A lone tryptophan marks one end of a largely helical site on the target, a methyltransferase FkbM domain-containing protein from Bacteroidota. Beside it runs a hydrophobic strip bordered by basic side chains.

Target sequence: MKNSIQKIIFRYLSIENYLRLLQRLFFVMYRWGLLKNKKEYEYHYYIKNLINEGDVVIDIGANLGYYSILMSSWVGKSGVVYSVEPIALYNKIFNEKARKRKNIVLYPYALGKEEKDVTLVCSPNVGYLRTGLPHVYDSRRDGNIQTQEFTFDARMKIPSKLFSSIERLDYIKCDIEGFEYVVLSDMENIIDKFRPVVQVEVWGENEEPVKNLFKKLGYISHKLQDGLLTSDEEVIKKLSGDFLFIHTDSKSLS

Starting 65-residue minibinder: MSRKEEEYMERLFRAFIRISRSALEKIKAVIKAYSDGKITFDEAMRRILQIINDALVEFLDEADK

All structures and changes in binding described here were computed, and none was checked by experiment.

In the starting model, Y8 on the binder's first helix hydrogen-bonded to that tryptophan, W32. The second helix supplied most other contacts, running from target Y12 past L21 and V28 to R31. Each candidate was made by swapping residues in the best design so far.

## Candidate 1: N53M and D61A

With N53M and D61A, predicted engagement with the target faded sharply. Binder N53 had lain against target L13, N17 and L21 and hydrogen-bonded to the N17 backbone, while D61 had formed a salt bridge with target R24. Both polar groups were removed and no reliable pose emerged, so neither swap could be blamed alone.

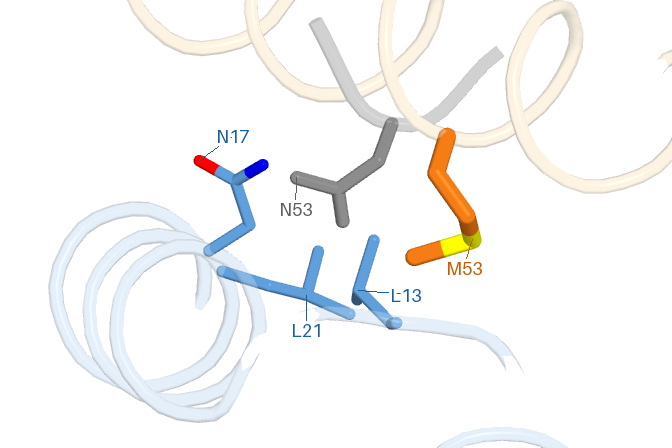
N53M beside target L13, N17 and L21, with the old side chain gray, the new one orange and target residues blue. Each close-up shows one of several predicted models, with close polar atoms joined by dashes; the text goes by what most predictions agree on, which may be fewer bonds.

## Candidate 2: L12F

The L12F variant was predicted to bind less tightly than the starting design. On the first helix, L12 had only grazed target W32, whereas phenylalanine packed against it. The added aromatic contact did not explain the decline.

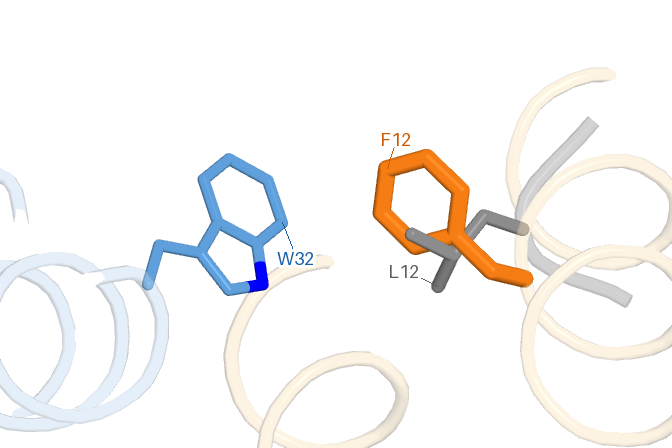
L12F beside target W32.

## Candidate 3: N53S

N53S held the predicted advantage over the starting design and was carried forward. Serine gave up the hydrogen bond to the target N17 backbone and only brushed L13 and N17. Farther along, binder D61 gained a salt bridge with target K97, while D64 lost its bonds to target R31. A smaller side chain may have let the helix settle differently.

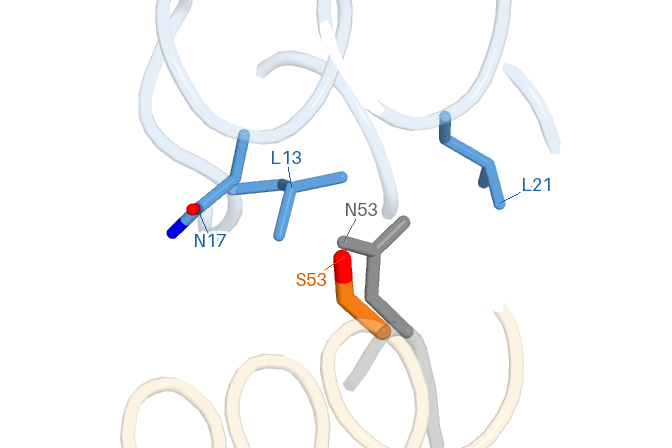
N53S beside target L13, N17 and L21.

## Candidate 4: L60V and D64V

If L60V and D64V were made, the model suggested, binding would be severely compromised. Binder L60 had rested on target R24, L25 and V28, and D64 had touched target F27 and paired with K97. The candidate could not be placed reliably. Valine shortens the first side chain, neutralizes the second and is a poor helix former, any of which could have mattered.

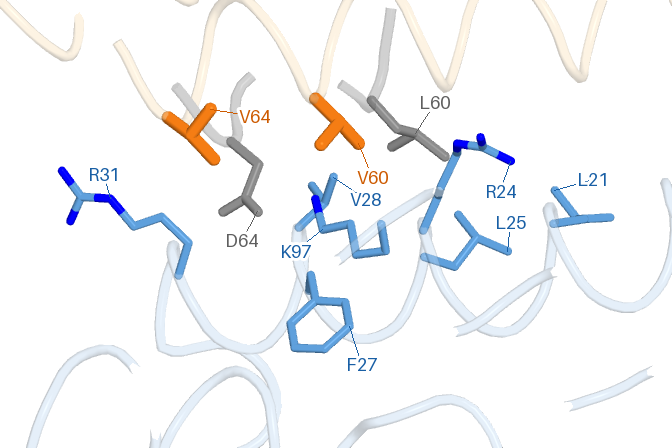
L60V and D64V among target L21, R24, L25, F27, V28, R31 and K97.

## Candidate 5: L60F and D64L

Our model estimated that L60F with D64L diminished binding. F60 kept the old contacts and added target L21, while L64 lay against target F27, V28 and R31. However, binder positions 61 and 64 both lost their salt bridges to target K97, and binder V57 and A63 lost some packing. These losses may have outweighed the new hydrophobic contacts.

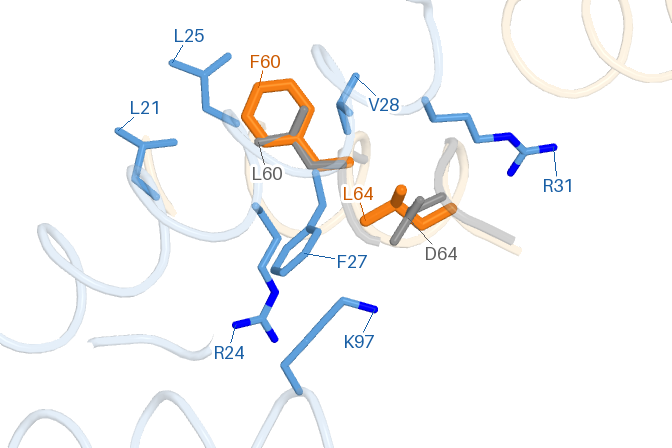
L60F and D64L among target L21, R24, L25, F27, V28, R31 and K97.

## Candidate 6: Q50M and K65A

The Q50M and K65A variant's modelled engagement fell steeply, leaving no dependable pose. Methionine could not reproduce the hydrogen bond from binder Q50 to target N17. The binder's terminal K65 had bonded to target R31 through its backbone, which alanine retains, but the two effects were not separated.

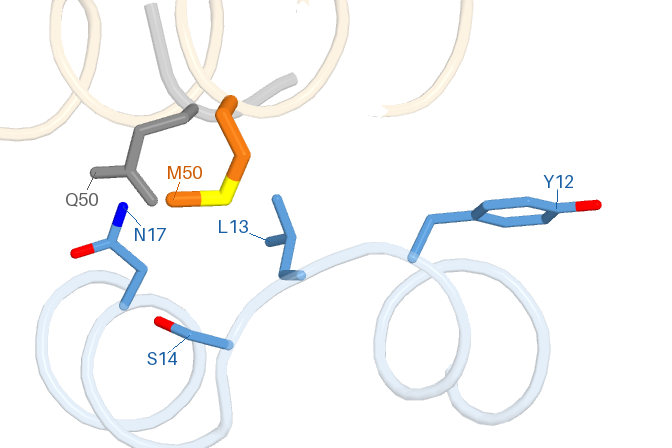
Q50M beside target Y12, L13, S14 and N17.

## Candidate 7: D64I

The D64I variant was expected to bind far less tightly than the best design so far, and its placement was uncertain. Isoleucine, near the end of the second helix, removed the carboxylate that had paired with target K97. Both the lost charge and branching close to the backbone may have contributed.

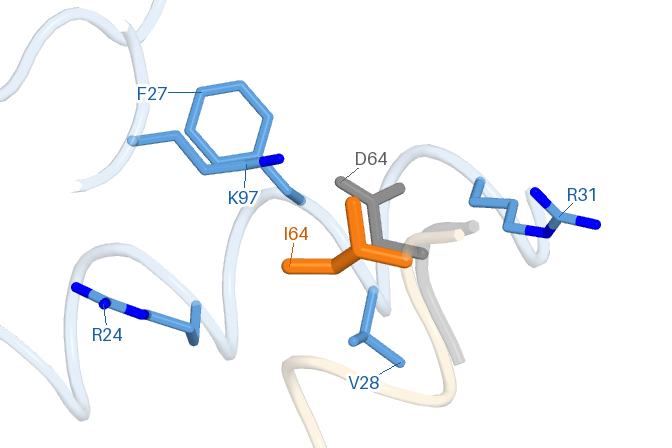
D64I among target R24, F27, V28, R31 and K97.

## Candidate 8: L12Y and Q50M

Against L12Y with Q50M, the best design so far held a large predicted advantage. The swaps put a ring where binder L12 had skimmed target W32 and removed the amide that bonded to target N17. Without a trustworthy pose, their shares of the loss remained unknown.

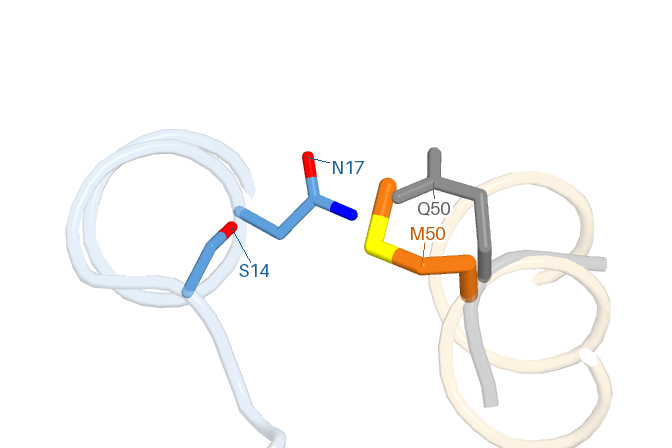
Q50M beside target S14 and N17.

## Candidate 9: Q50Y and D64S

With Q50Y and D64S, binding would probably have been greatly impaired. A bulky ring replaced the glutamine bonded to target N17, and serine could not keep the salt bridge to target K97. No clear binding arrangement was found, so either change could have been responsible.

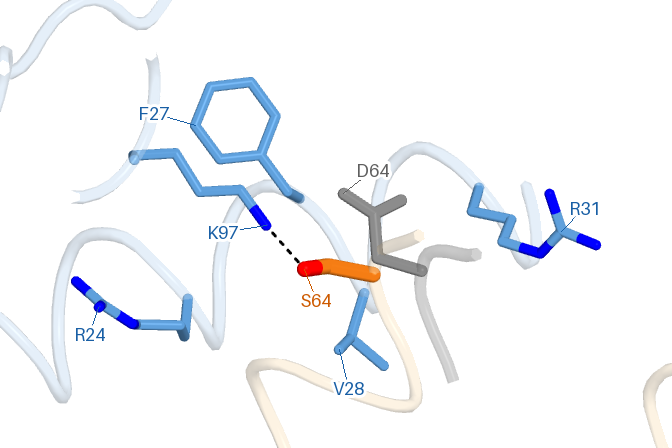
D64S among target R24, F27, V28, R31 and K97.

## Candidate 10: S53I

Our model estimated that S53I greatly reduced binding, and it gave no credible pose. Binder S53 had sat lightly against target L13 and N17. Although isoleucine might seem suited to a neighbouring leucine, its branched bulk may have crowded this part of the interface.

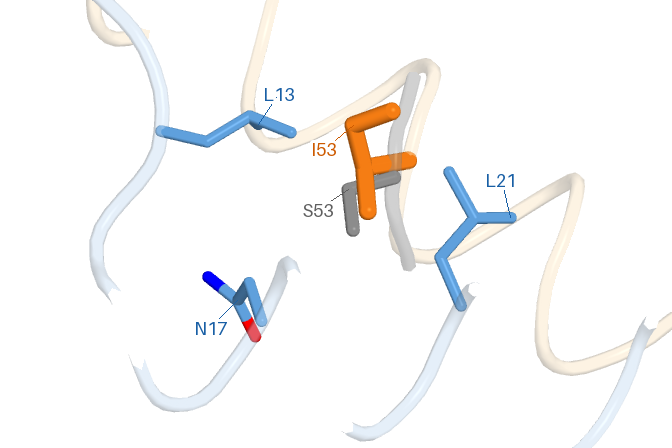
S53I beside target L13, N17 and L21.

## Candidate 11: L49M and L60F

With L49M and L60F, predicted engagement intensified, and both swaps were kept alongside N53S. Binder L49 had contacted target I8 and Y12, whereas the flexible methionine reached I9, Y12 and L13. F60 again added target L21 to R24, L25 and V28. Fuller coverage of the hydrophobic strip plausibly helped, although neither swap was tested alone.

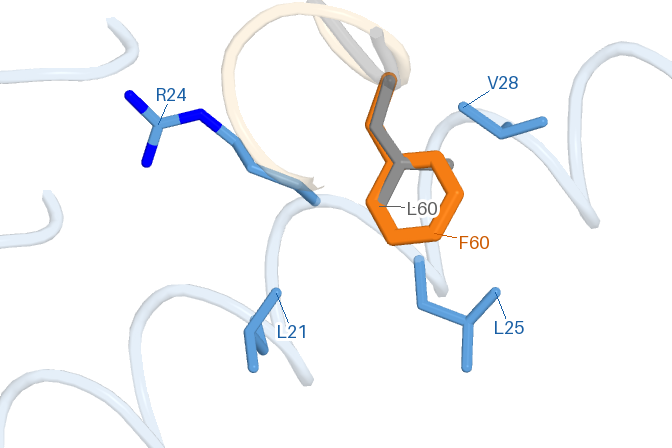
L60F among target L21, R24, L25 and V28.

## Candidate 12: F41V and F60Y

The F41V and F60Y variant was computed to bind much less tightly, with no well-defined pose. Binder F41 had made only glancing contact with target Y12, while F60 had sat among target L21, R24, L25 and V28. Burying a hydroxyl there may have been costly, or shrinking F41 may have disturbed the binder's own packing.

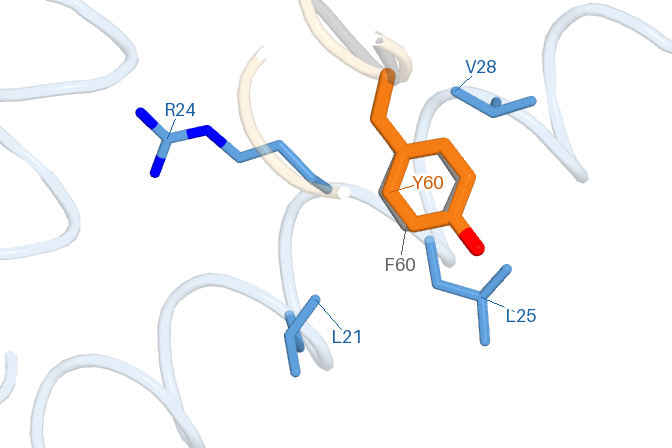
F60Y among target L21, R24, L25 and V28.

## Candidate 13: S53D

Between S53D and the best design so far, the prediction strongly favored the latter. Serine had by then settled against target N17, but the aspartate variant could not be positioned with confidence. A charge near target L13 and L21 would probably have shed water without gaining a partner.

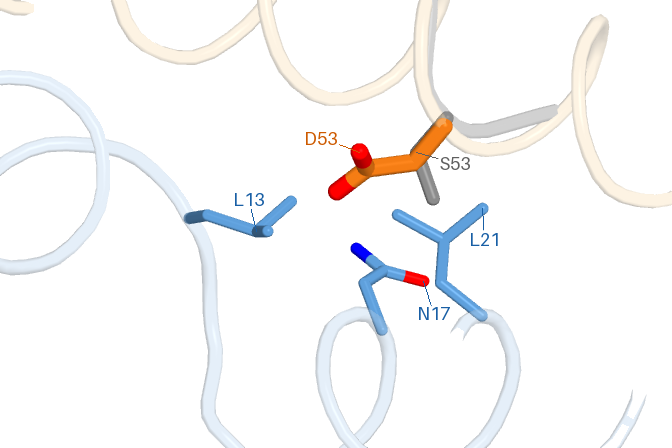
S53D, laid onto the earlier design's pose, beside target L13, N17 and L21.

## Candidate 14: S20A and Q50T

With S20A and Q50T, binding would probably have improved, and both were carried forward. T50 lost the hydrogen bond to target N17 and only brushed L13 and N17. Position 20, on the first helix, had no lasting target contact before or after. The contacts did not explain the gain, though alanine may have stabilized its helix or threonine may have eased crowding.

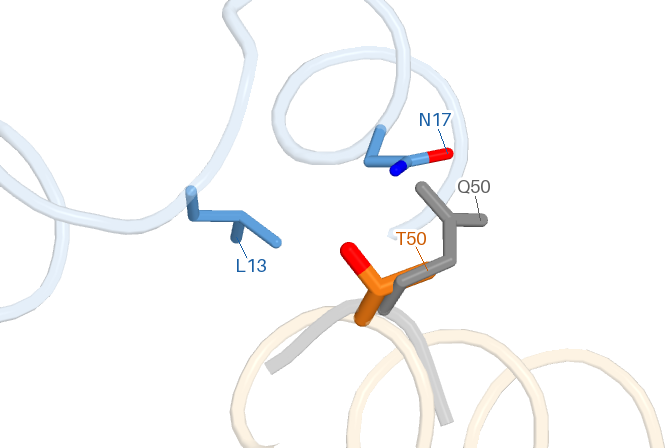
Q50T beside target L13 and N17.

## Candidate 15: Y8F

Our model estimated that Y8F sharply diminished binding. Phenylalanine packed against target W32 but lacked the hydroxyl for tyrosine's hydrogen bond. Binder A63 shifted its backbone hydrogen bond from target R31 to W32, and binder L12 and S53 gained packing. The extra packing apparently could not replace the polar link.

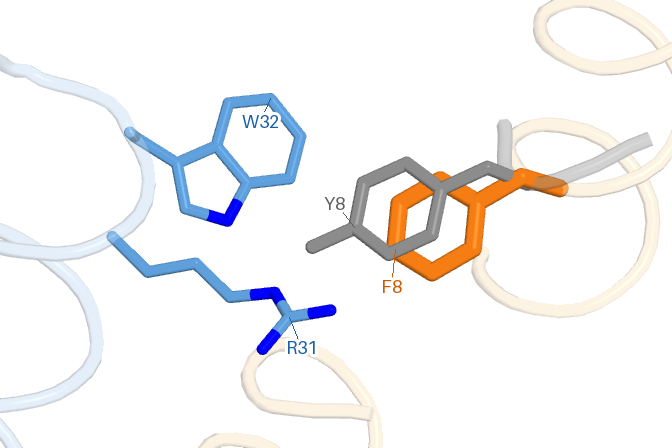
Y8F beside target R31 and W32.

## Candidate 16: Y8K and S53N

The Y8K and S53N variant's engagement likely weakened. K8 lost the bond to target W32 and brought positive charge near target R31, suggesting repulsion. Binder N53 recovered its original contacts and D64 its bonds to R31, while A63 switched from R31 to W32 and M49 left target L13. The contacts did not show why this pair cost less than Y8F.

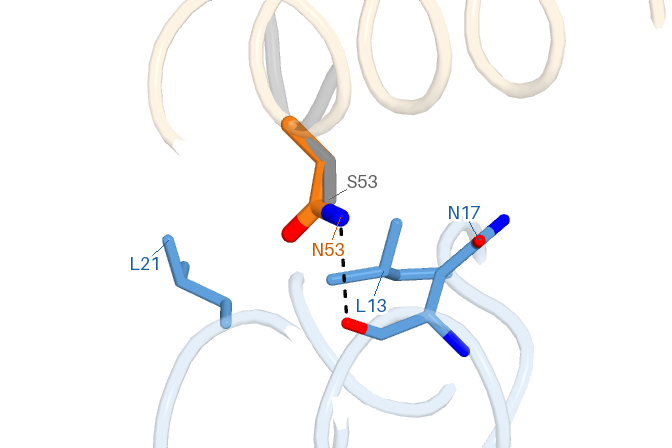
S53N beside target L13, N17 and L21.

## Candidate 17: R46F and S53I

The R46F and S53I variant was predicted to bind far more weakly, and its pose was unresolved. Binder R46 had lain against target Y12, and S53 had skimmed target L13, N17 and L21. Because S53I had already fared badly alone, little could be inferred about R46F.

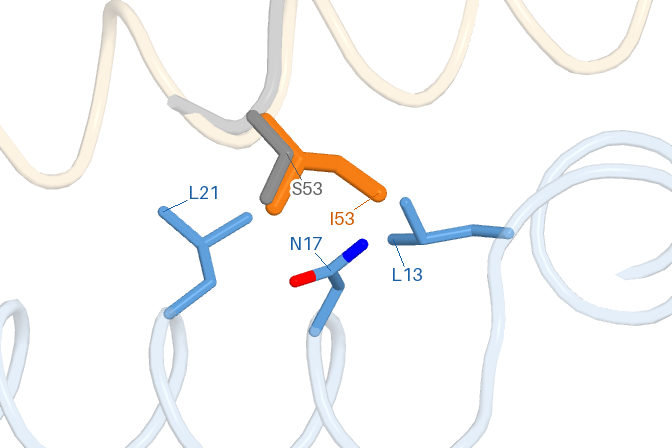
S53I, laid onto the earlier design's pose, beside target L13, N17 and L21.

## Candidate 18: D42H

D42H was at a predicted disadvantage against the best design so far. On the second helix, D42 had formed a salt bridge with target R11 and a hydrogen bond with Y12. Histidine kept only the packing against Y12, and binder M49 lost target L13. The carboxylate therefore seemed to be what suited this position.

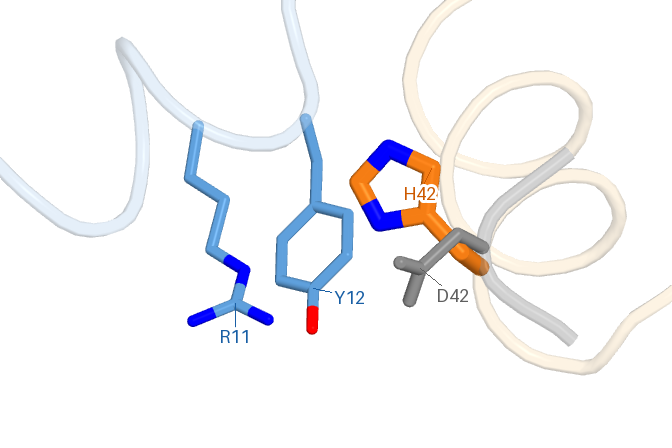
D42H beside target R11 and Y12.

## The resulting design

Candidate 14 was the best overall, carrying S20A, L49M, Q50T, N53S and L60F. It was predicted to bind far better than the starting design, and its interface was modelled with confidence.

Final sequence: MSRKEEEYMERLFRAFIRIARSALEKIKAVIKAYSDGKITFDEAMRRIMTIISDALVEFFDEADK

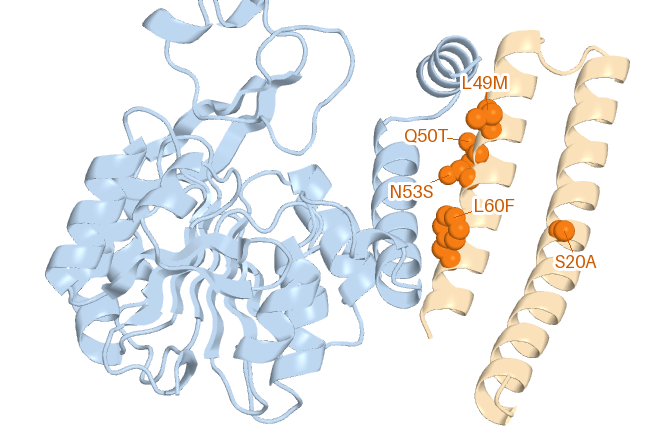
The final complex, with the target pale blue, the binder pale orange and side chains that differ from the start as orange spheres.

The predictions favored a binder helix with a hydrophobic face: M45 and M49 around target Y12, then L56, V57 and F60 along the strip from target L21 to V28. They also favored acidic residues at both ends of that face, with binder D42 meeting target R11, D61 meeting R24 and K97, and D64 meeting K97. On the first helix, they preferred a tyrosine at position 8 that could hydrogen-bond to target W32.

Opposite target L13 and N17, small neutral side chains fared best: serine at binder position 53 and, with less certainty, threonine at 50. Single swaps argued against isoleucine or aspartate at 53, phenylalanine at 8 or 12, and loss of the acid at 42 or 64. Valine or tyrosine at 60 and methionine or tyrosine at 50 were disfavored too, but were tested only in pairs. Overall, added hydrophobic contact improved predicted binding only when the flanking polar links were preserved.